# Side-chain swaps in a minibinder against an N-acetyltransferase

The binder covers a surface made of a short stretch of strand, an adjoining loop and parts of two helices on its target, an N-acetyltransferase from the Terrabacteria group. All structures and binding effects described here are predicted by computation, and none has been measured.

Target sequence: MEYTYLDHELYIMKEEHHYLLHVTFPLYDTGVVNINHTFVDPSLRGQGVASKMMHETMKFLQSKDLKVVATCPYAVVWLKKHKEYQSMIRQDLMDHLGTECVI

Starting binder, 83 residues: QRVSERLRRIVRRFIESLEFLGGDDAEELLRFFAKRTGAKLKSSSLTAGSFSDIDVDSFSDDELEILLAFLKRAIEAIADDDQ

Co-folded model of the target and the binder:
Amino acid sequence: MEYTYLDHELYIMKEEHHYLLHVTFPLYDTGVVNINHTFVDPSLRGQGVASKMMHETMKFLQSKDLKVVATCPYAVVWLKKHKEYQSMIRQDLMDHLGTECVI
Amino acid sequence: QRVSERLRRIVRRFIESLEFLGGDDAEELLRFFAKRTGAKLKSSSLTAGSFSDIDVDSFSDDELEILLAFLKRAIEAIADDDQ
């Protein structure tokens, strides 16, 4: 299965309106995107798919010299565990977002 | 109250994230929550087939903070198991 890469989303689609996996990262500020949605189809859960999807997303964003904030709770938790991407995270901007720094 | 509204928004985001990534049965999560807190759950919440049926507005702020802790641990477990 191959990923489709667009300006503000990455996905694998089984058929029209049916994502097998999906990440959205709309523009937040110049050169900064917000990972605000992550989805994995129930048929793929428990196979490390969500983590592979996040690695693919971060590699894609890295190739475009983009920085990242995240409001999706899974993405926040995942990024905290993956220090290899820490230089891409605009923590200064995340500290002012209302949802990801609370806990 | 602005704090209460922010807390409810955060809880809803965690519920949504857990639902989209293969969260556990909402009924079982809510049972653990009720057992831990002594909170009464409406029968509709207990029979919900998905996390989206959880009525966040029915909980006190104290109950929501405990629920958020459970949701956070559930998402962390998904992130750990996806290694």

Binder helix 1 runs from target Pro73 to the strand spanning His37 to Val40 and the nearby Arg45. Binder helix 4 lies along target Pro73, Tyr74, Val77 and Lys81. Each variant is made from, and compared with, the best design so far, called the parent. Swapped residues always belong to the binder, and the residues they touch to the target.

1. Isoleucine 75 to alanine shortens a side chain resting on target Pro73, Tyr74 and Val77, and glutamine 83 to leucine replaces one that grazes His82. The variant scores far below the parent and has no reliable binding pose. Lost hydrophobic packing at position 75 is a plausible cause, although the swaps are not separated.

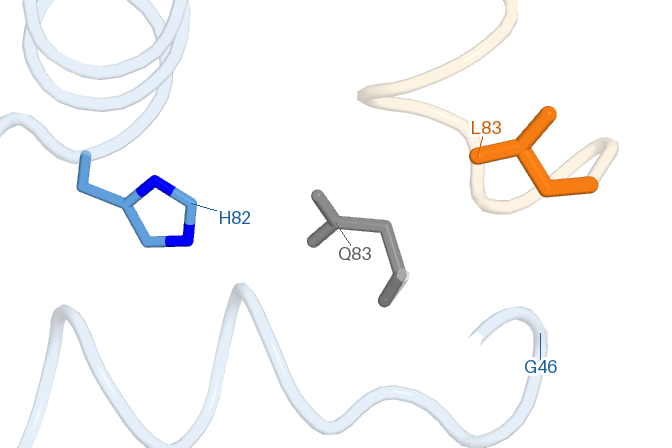
Glutamine 83 to leucine, overlaid on the parent's pose near target Gly46 and His82, with the old side chain gray, the new one orange and target residues blue. These views use one predicted model apiece and draw its polar contacts as dashes; the text counts only contacts that most of the models share.

2. This variant combines isoleucine 10 to arginine, glycine 22 to aspartate and alanine 79 to glutamine. Ile10 touches target Thr99, Gly22 brushes Arg45, and Ala79 meets Lys81. The set is computed to be strongly unfavorable. The binder cannot be placed with confidence, so the contacts cannot show which larger, polar residue is responsible.

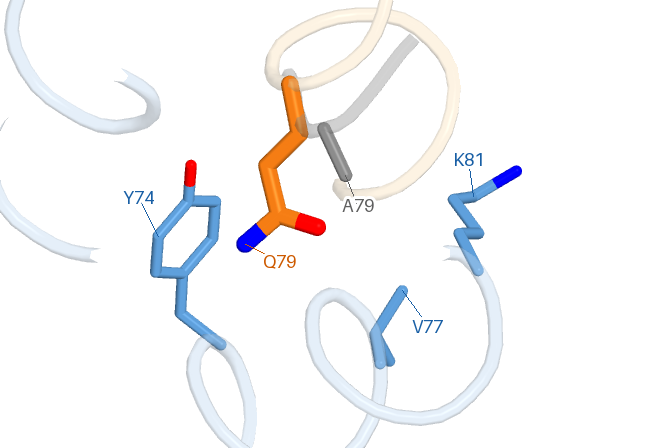
Alanine 79 to glutamine, overlaid on the parent's pose beside target Tyr74, Val77 and Lys81.

3. Arginine 9 to glutamate, arginine 13 to valine and leucine 68 to valine come together. Only Arg13 has a steady partner, target Pro73. The swaps are predicted to destabilize the complex greatly, leaving no dependable pose. Altered charge or poorer packing within the binder could contribute.

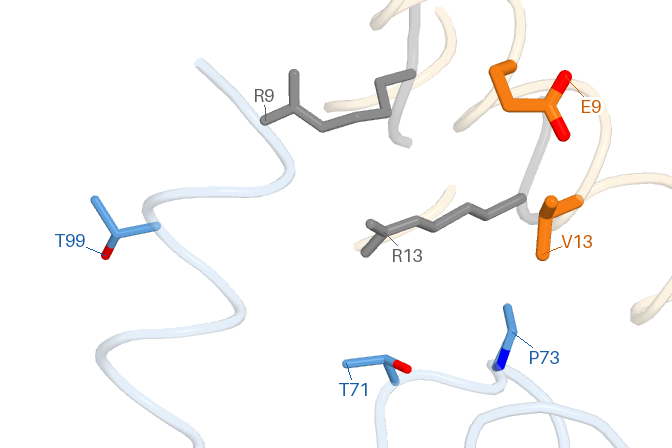
Arginine 13 to valine and arginine 9 to glutamate, with target Thr71, Pro73 and Thr99.

4. Phenylalanine 14 to histidine changes a ring lying against target Pro73 and Ile103, while leucine 21 to valine shortens a residue touching Thr38, Phe39, Val40 and Tyr74. The pair scores above the parent and is carried forward. His14 keeps Pro73, and Val21 keeps Thr38 and Tyr74. Both touch less of the target, so the contacts do not explain the gain.

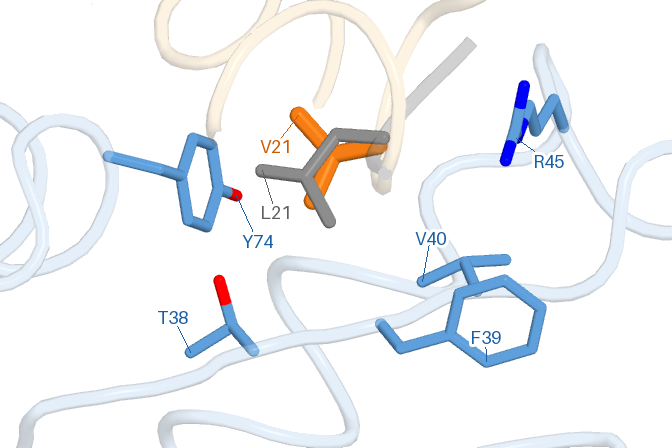
Leucine 21 to valine among target Thr38, Phe39, Val40 and Tyr74.

5. The swaps are glycine 22 to asparagine, isoleucine 75 to valine and glutamate 76 to phenylalanine. Gly22 skims target Arg45, Ile75 covers Pro73, Tyr74 and Val77, and Glu76 leans on Val77. The result is computed to be highly unfavorable, with no trustworthy pose. The loop may need glycine's backbone freedom, or position 75 may need isoleucine's shape.

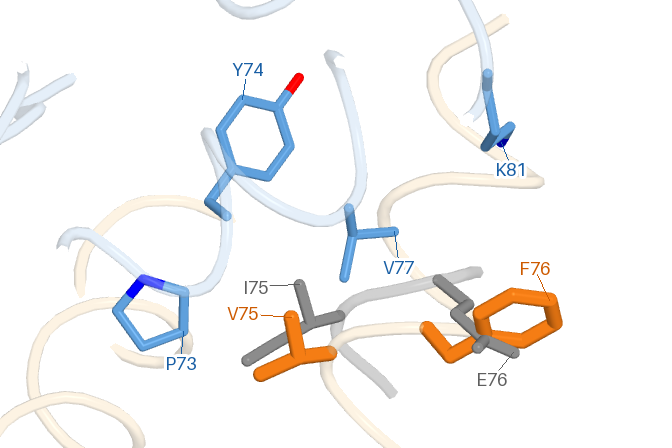
Isoleucine 75 to valine and glutamate 76 to phenylalanine, facing target Pro73, Tyr74, Val77 and Lys81.

6. Phenylalanine 20 to leucine accompanies valine 21 to leucine and aspartate 80 to valine. Phe20 contacts target His37 and Phe39, and its backbone hydrogen-bonds to Val40 and Arg45. Val21 touches Thr38 and Tyr74, and Asp80 forms a salt bridge with Lys81. This combination scores below the parent. Leu21 regains Phe39 and Val40, but the salt bridge and the bond from position 20 to Arg45 disappear, losses that together may outweigh the added packing.

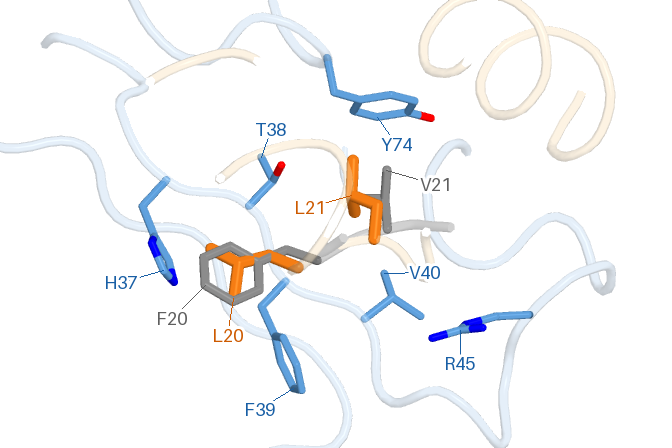
Phenylalanine 20 to leucine and valine 21 to leucine, along target His37 to Val40.

7. Arginine 13 to valine alters a contact with target Pro73, and glutamine 83 to lysine alters a terminal residue with no steady partner. Predicted stability is essentially unchanged, and the parent stays. Val13 still reaches Pro73, and binder Glu76 gains contact with Lys81. Covering the proline apparently does not require arginine's charge.

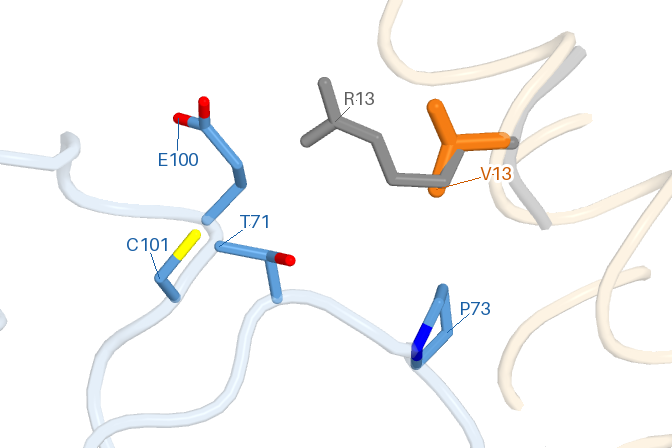
Arginine 13 to valine near target Thr71, Pro73 and Glu100.

8. Alanine 79 to methionine and aspartate 80 to serine change two partners of target Lys81, one nonpolar and one charged. They are predicted to destabilize the complex severely, and no clear pose emerges. A long side chain at 79, combined with the lost charge, may disturb the seating of helix 4.

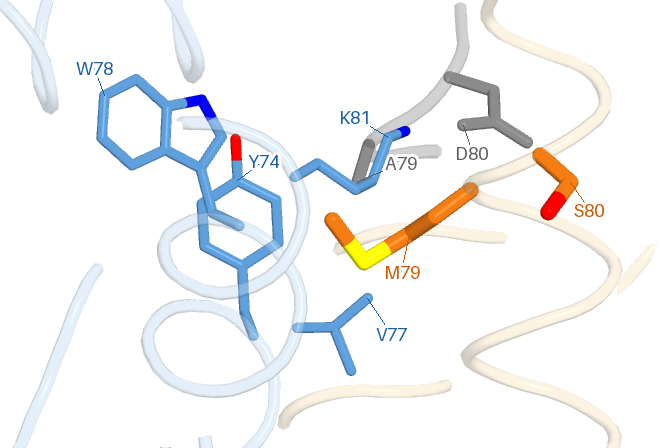
Alanine 79 to methionine and aspartate 80 to serine, with target Tyr74, Val77, Trp78 and Lys81.

9. Isoleucine 75 to proline replaces the residue over target Pro73, Tyr74 and Val77, and aspartate 80 to glutamate lengthens the partner of Lys81. The variant scores far below the parent, with its placement uncertain. Proline lacks the amide hydrogen needed within a helix, which makes it the likelier cause.

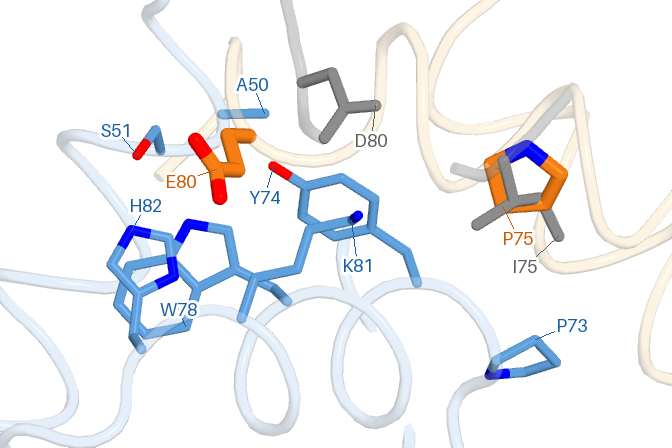
Isoleucine 75 to proline and aspartate 80 to glutamate, overlaid on the parent's pose near target Pro73, Tyr74 and Lys81.

10. Serine 17 to aspartate joins glutamate 19 to glutamine and aspartate 82 to tyrosine. Ser17 sits on target Pro73 and hydrogen-bonds to the Tyr74 backbone, the Glu19 backbone bonds to Arg45, and Asp82 bonds to Ser51 and Tyr74. Together they are computed to be very unfavorable, yielding no credible pose. Disrupted side-chain hydrogen bonds at 17 or 82 could account for this.

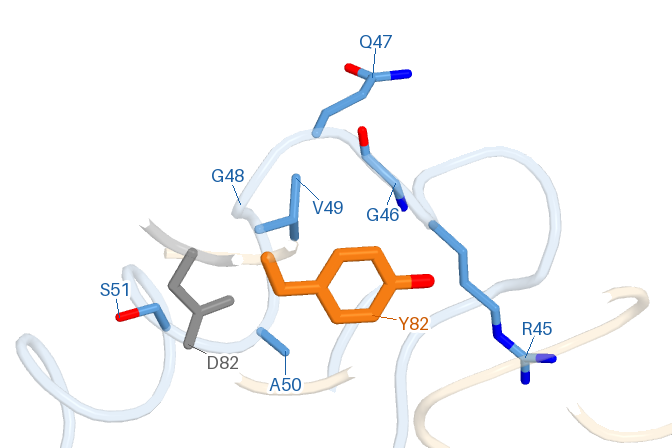
Aspartate 82 to tyrosine, overlaid on the parent's pose beside target Arg45 to Ser51.

11. Histidine 14 to aspartate changes a neighbor of target Pro73, and aspartate 82 to leucine changes the hydrogen-bonding partner of Ser51 and Tyr74. A large destabilization is predicted, and the pose is unresolved. Either swap could be a chemical mismatch, since one brings charge to a nonpolar ring and the other removes hydrogen-bond acceptors.

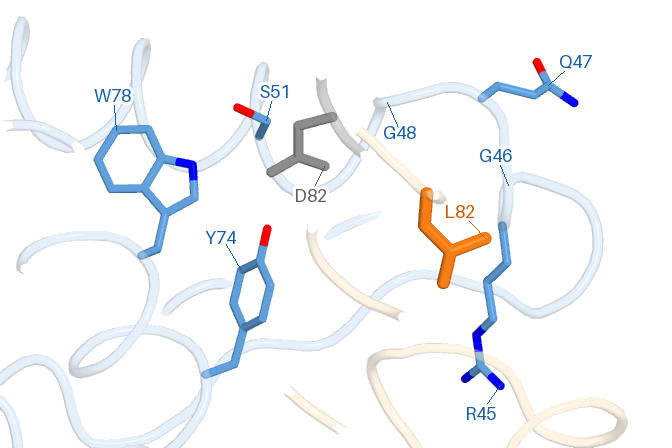
Aspartate 82 to leucine, overlaid on the parent's pose near target Gly48, Ser51 and Tyr74.

12. Phenylalanine 20 to asparagine removes the ring against target His37 and Phe39, and isoleucine 78 to valine trims a contact with Tyr74. The pair is predicted to stabilize the complex, and this variant becomes the parent. Asn20 retains Phe39 and the backbone bonds to Val40 and Arg45, Val78 only grazes Tyr74, and binder His14 gains Glu100. Backbone pairing may matter more than an aromatic ring at 20, though neither swap can be credited alone.

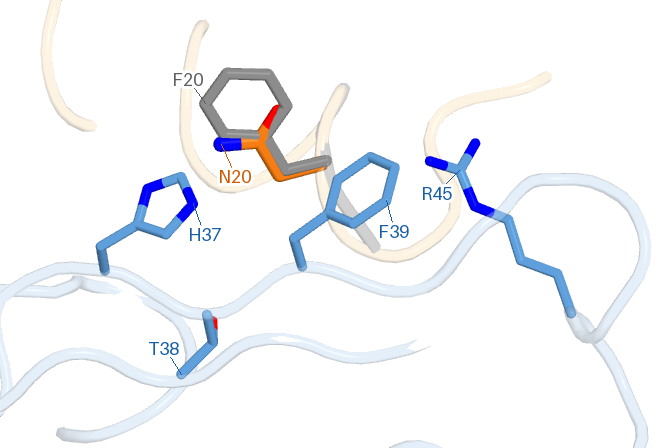
Phenylalanine 20 to asparagine beside target His37, Thr38, Phe39 and Arg45.

13. Valine 21 to tyrosine and glycine 22 to proline alter adjacent residues, the first against target Thr38 and Tyr74, the second just reaching Arg45. The variant scores far below the parent. Neither new residue holds a steady contact. Binder Asn20 loses its bond to Val40 and Ala79 leaves Lys81, although Asp82 gains contacts with Ala50 and the Ser51 backbone. A bulky ring beside a rigid proline probably displaces this segment from the strand.

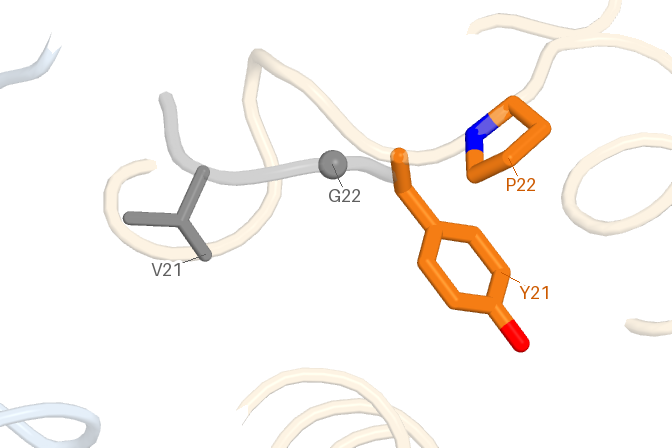
Valine 21 to tyrosine and glycine 22 to proline, with the parent overlaid on the new pose and no target residue near enough to draw.

14. This variant carries arginine 13 to glutamine, glycine 22 to tyrosine and glutamate 76 to valine. Arg13 touches target Pro73 and pairs with Glu100, Gly22 brushes Arg45, and Glu76 meets Val77. The changes are computed to be strongly unfavorable, without a reliable pose. Every variant replacing Gly22 has fared similarly, suggesting that the loop needs glycine, although other swaps were always present.

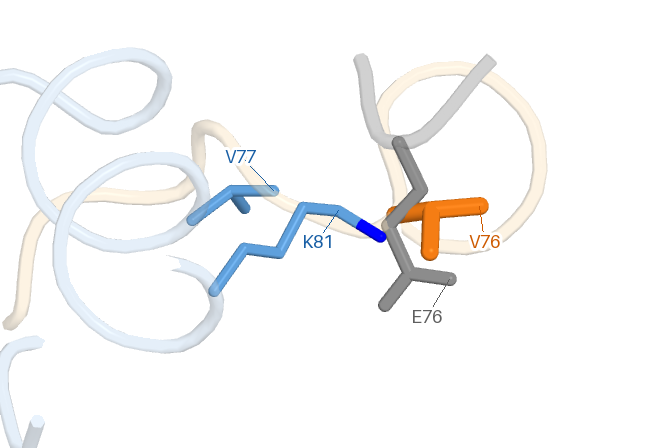
Glutamate 76 to valine, overlaid on the parent's pose by target Val77 and Lys81.

15. Arginine 2 to serine and phenylalanine 32 to alanine change residues without steady target contacts, while alanine 79 to valine enlarges one touching Lys81. The trio is computed to be favorable and is carried forward. Val79 lies against target Tyr74, Val77 and Trp78. Binder Asp82 gains hydrogen bonds to the Gly48 and Ala50 backbones, and His14 loses Glu100. Better filling of the hydrophobic patch is a likely reason, but the other two swaps may contribute.

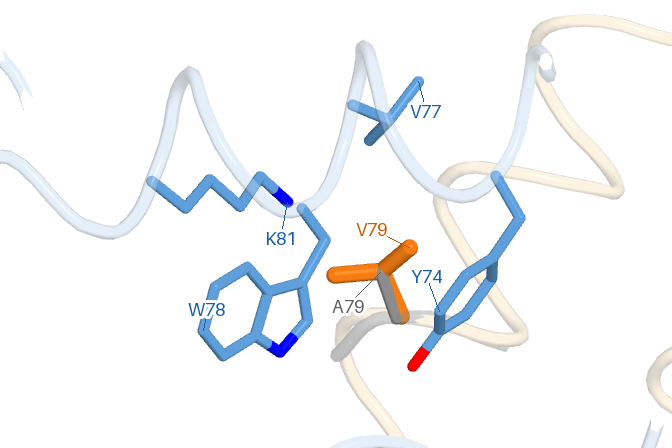
Alanine 79 to valine among target Tyr74, Val77, Trp78 and Lys81.

16. Glutamate 16 to aspartate comes with isoleucine 75 to phenylalanine and glutamate 76 to glutamine. Ile75 rests on target Pro73 and Val77, while Glu16 lightly touches His37, and Glu76 skims Val77 and Lys81. The design scores below the parent. Phe75 adds Tyr74, but among other shifts, binder Arg13 loses Thr71 and Asp82 loses its bonds to Gly48 and Ala50. The larger ring may nudge helix 4 out of position.

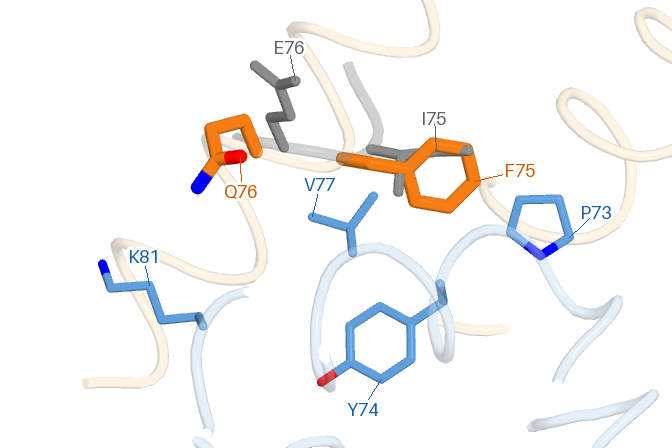
Isoleucine 75 to phenylalanine and glutamate 76 to glutamine, with target Pro73, Tyr74, Val77 and Lys81.

17. The swaps are arginine 13 to leucine, histidine 14 to phenylalanine and glutamate 76 to phenylalanine. Arg13 touches target Thr71 and Pro73, His14 touches Pro73, and Glu76 grazes Val77 and Lys81. The variant scores about level with the parent, which is retained. Leu13 and Phe14 keep Pro73, both new rings reach Ile103, and several binder residues engage Val102. These added contacts may be worth little because they involve the target's possibly mobile chain end.

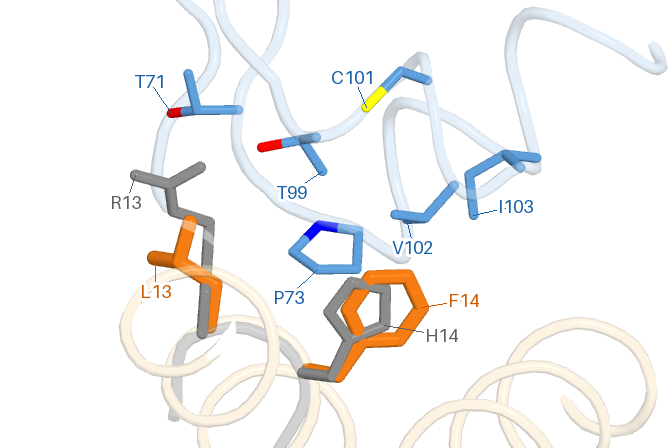
Arginine 13 to leucine and histidine 14 to phenylalanine, near target Thr71, Pro73, Val102 and Ile103.

18. Isoleucine 10 to methionine, asparagine 20 to threonine and valine 79 to methionine are combined. Ile10 meets target Glu100, Asn20 engages Phe39, Val40 and Arg45, and Val79 covers Tyr74, Val77 and Trp78. The set is predicted to destabilize the complex. Those contacts persist, Thr20 adds His37 and a bond to the Thr38 backbone, and Met79 adds Lys81. However, binder Val78 and Asp82 lose their packing against Tyr74 and Ala50, respectively, perhaps because methionine crowds the end of helix 4.

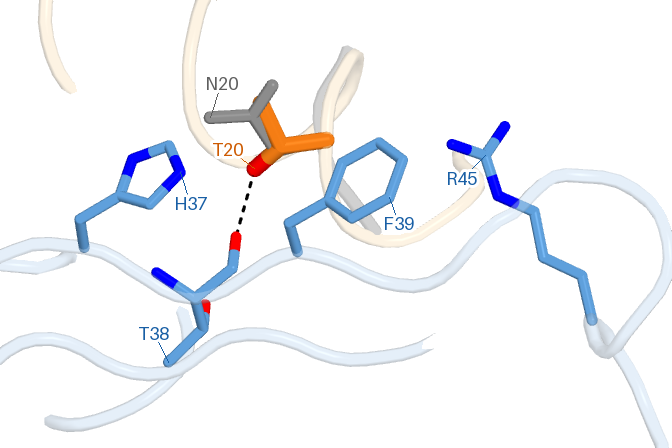
Asparagine 20 to threonine beside target His37, Thr38, Phe39 and Arg45.

19. Asparagine 20 to aspartate accompanies valine 21 to leucine and aspartate 80 to alanine. Asn20 engages target Phe39, Val40 and Arg45, Val21 touches Thr38 and Tyr74, and Asp80 pairs with Lys81. The computed effect is roughly neutral, so the parent stays. Asp20 keeps the backbone bonds and adds a hydrogen bond to His37, Leu21 adds Phe39, Val40 and Arg45, and Ala80 makes no steady contact. Gains along the strand may offset the missing salt bridge.

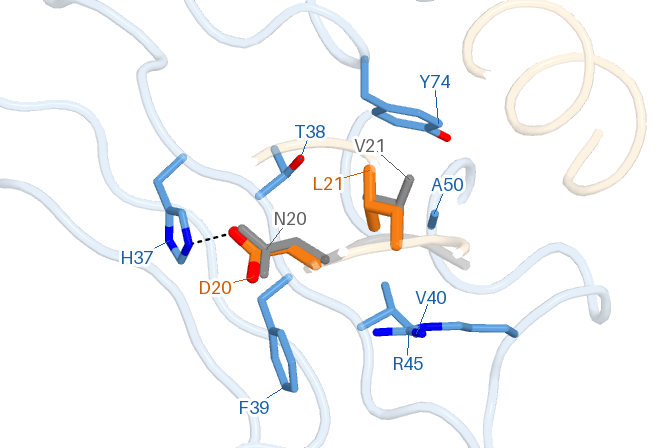
Asparagine 20 to aspartate and valine 21 to leucine, with target His37 to Val40, Arg45 and Tyr74.

The best design overall is variant 15, which scores far above the start and has a confidently predicted interface. It carries His14 and Val21 from variant 4, Asn20 and Val78 from variant 12, and its own Ser2, Ala32 and Val79.

Final binder: QSVSERLRRIVRRHIESLENVGGDDAEELLRAFAKRTGAKLKSSSLTAGSFSDIDVDSFSDDELEILLAFLKRAIEAVVDDDQ

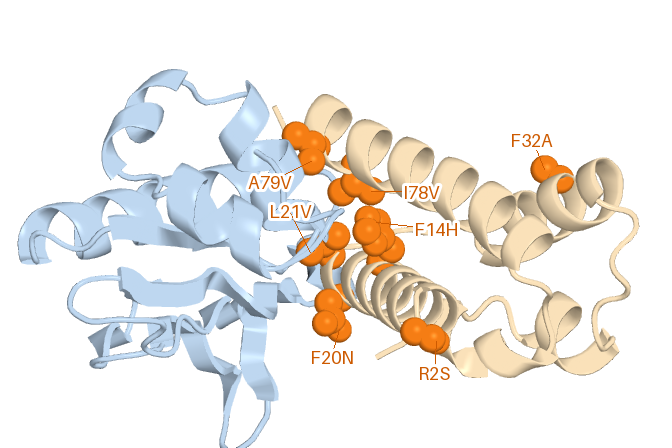
The final complex, with the target pale blue, the binder pale orange and side chains that differ from the start as orange spheres.

Against this target, the predictions favor compact, branched hydrophobic side chains over Pro73, Tyr74, Val77 and Trp78: isoleucine at binder position 75 and valine at 78 and 79. Binder positions 13 and 14 also cover Pro73 and accept several side chains with nonpolar surface. Because swaps always came in groups, each single-position preference is an inference.

Around that patch, the predictions favor polar anchors. Binder Ser17 offers a small hydroxyl to the target Tyr74 backbone, and Asp82 offers a carboxylate to Tyr74 and the backbone from Gly48 to Ser51. Position 20 bonds through its backbone to target Val40 and Arg45 and suits asparagine or aspartate, followed by valine or leucine at 21 and glycine at 22. Salt bridges join binder Lys72 to target Glu100 and binder Asp80 to target Lys81, although the latter appears replaceable.

The predictions disfavor proline or a change of size at binder position 75, long side chains at 79, aspartate at 14 or 17, a bulky ring at 21, and replacement of Gly22 or Asp82. Extra contacts alone bring no dependable predicted gain, particularly when they come at the expense of existing anchors.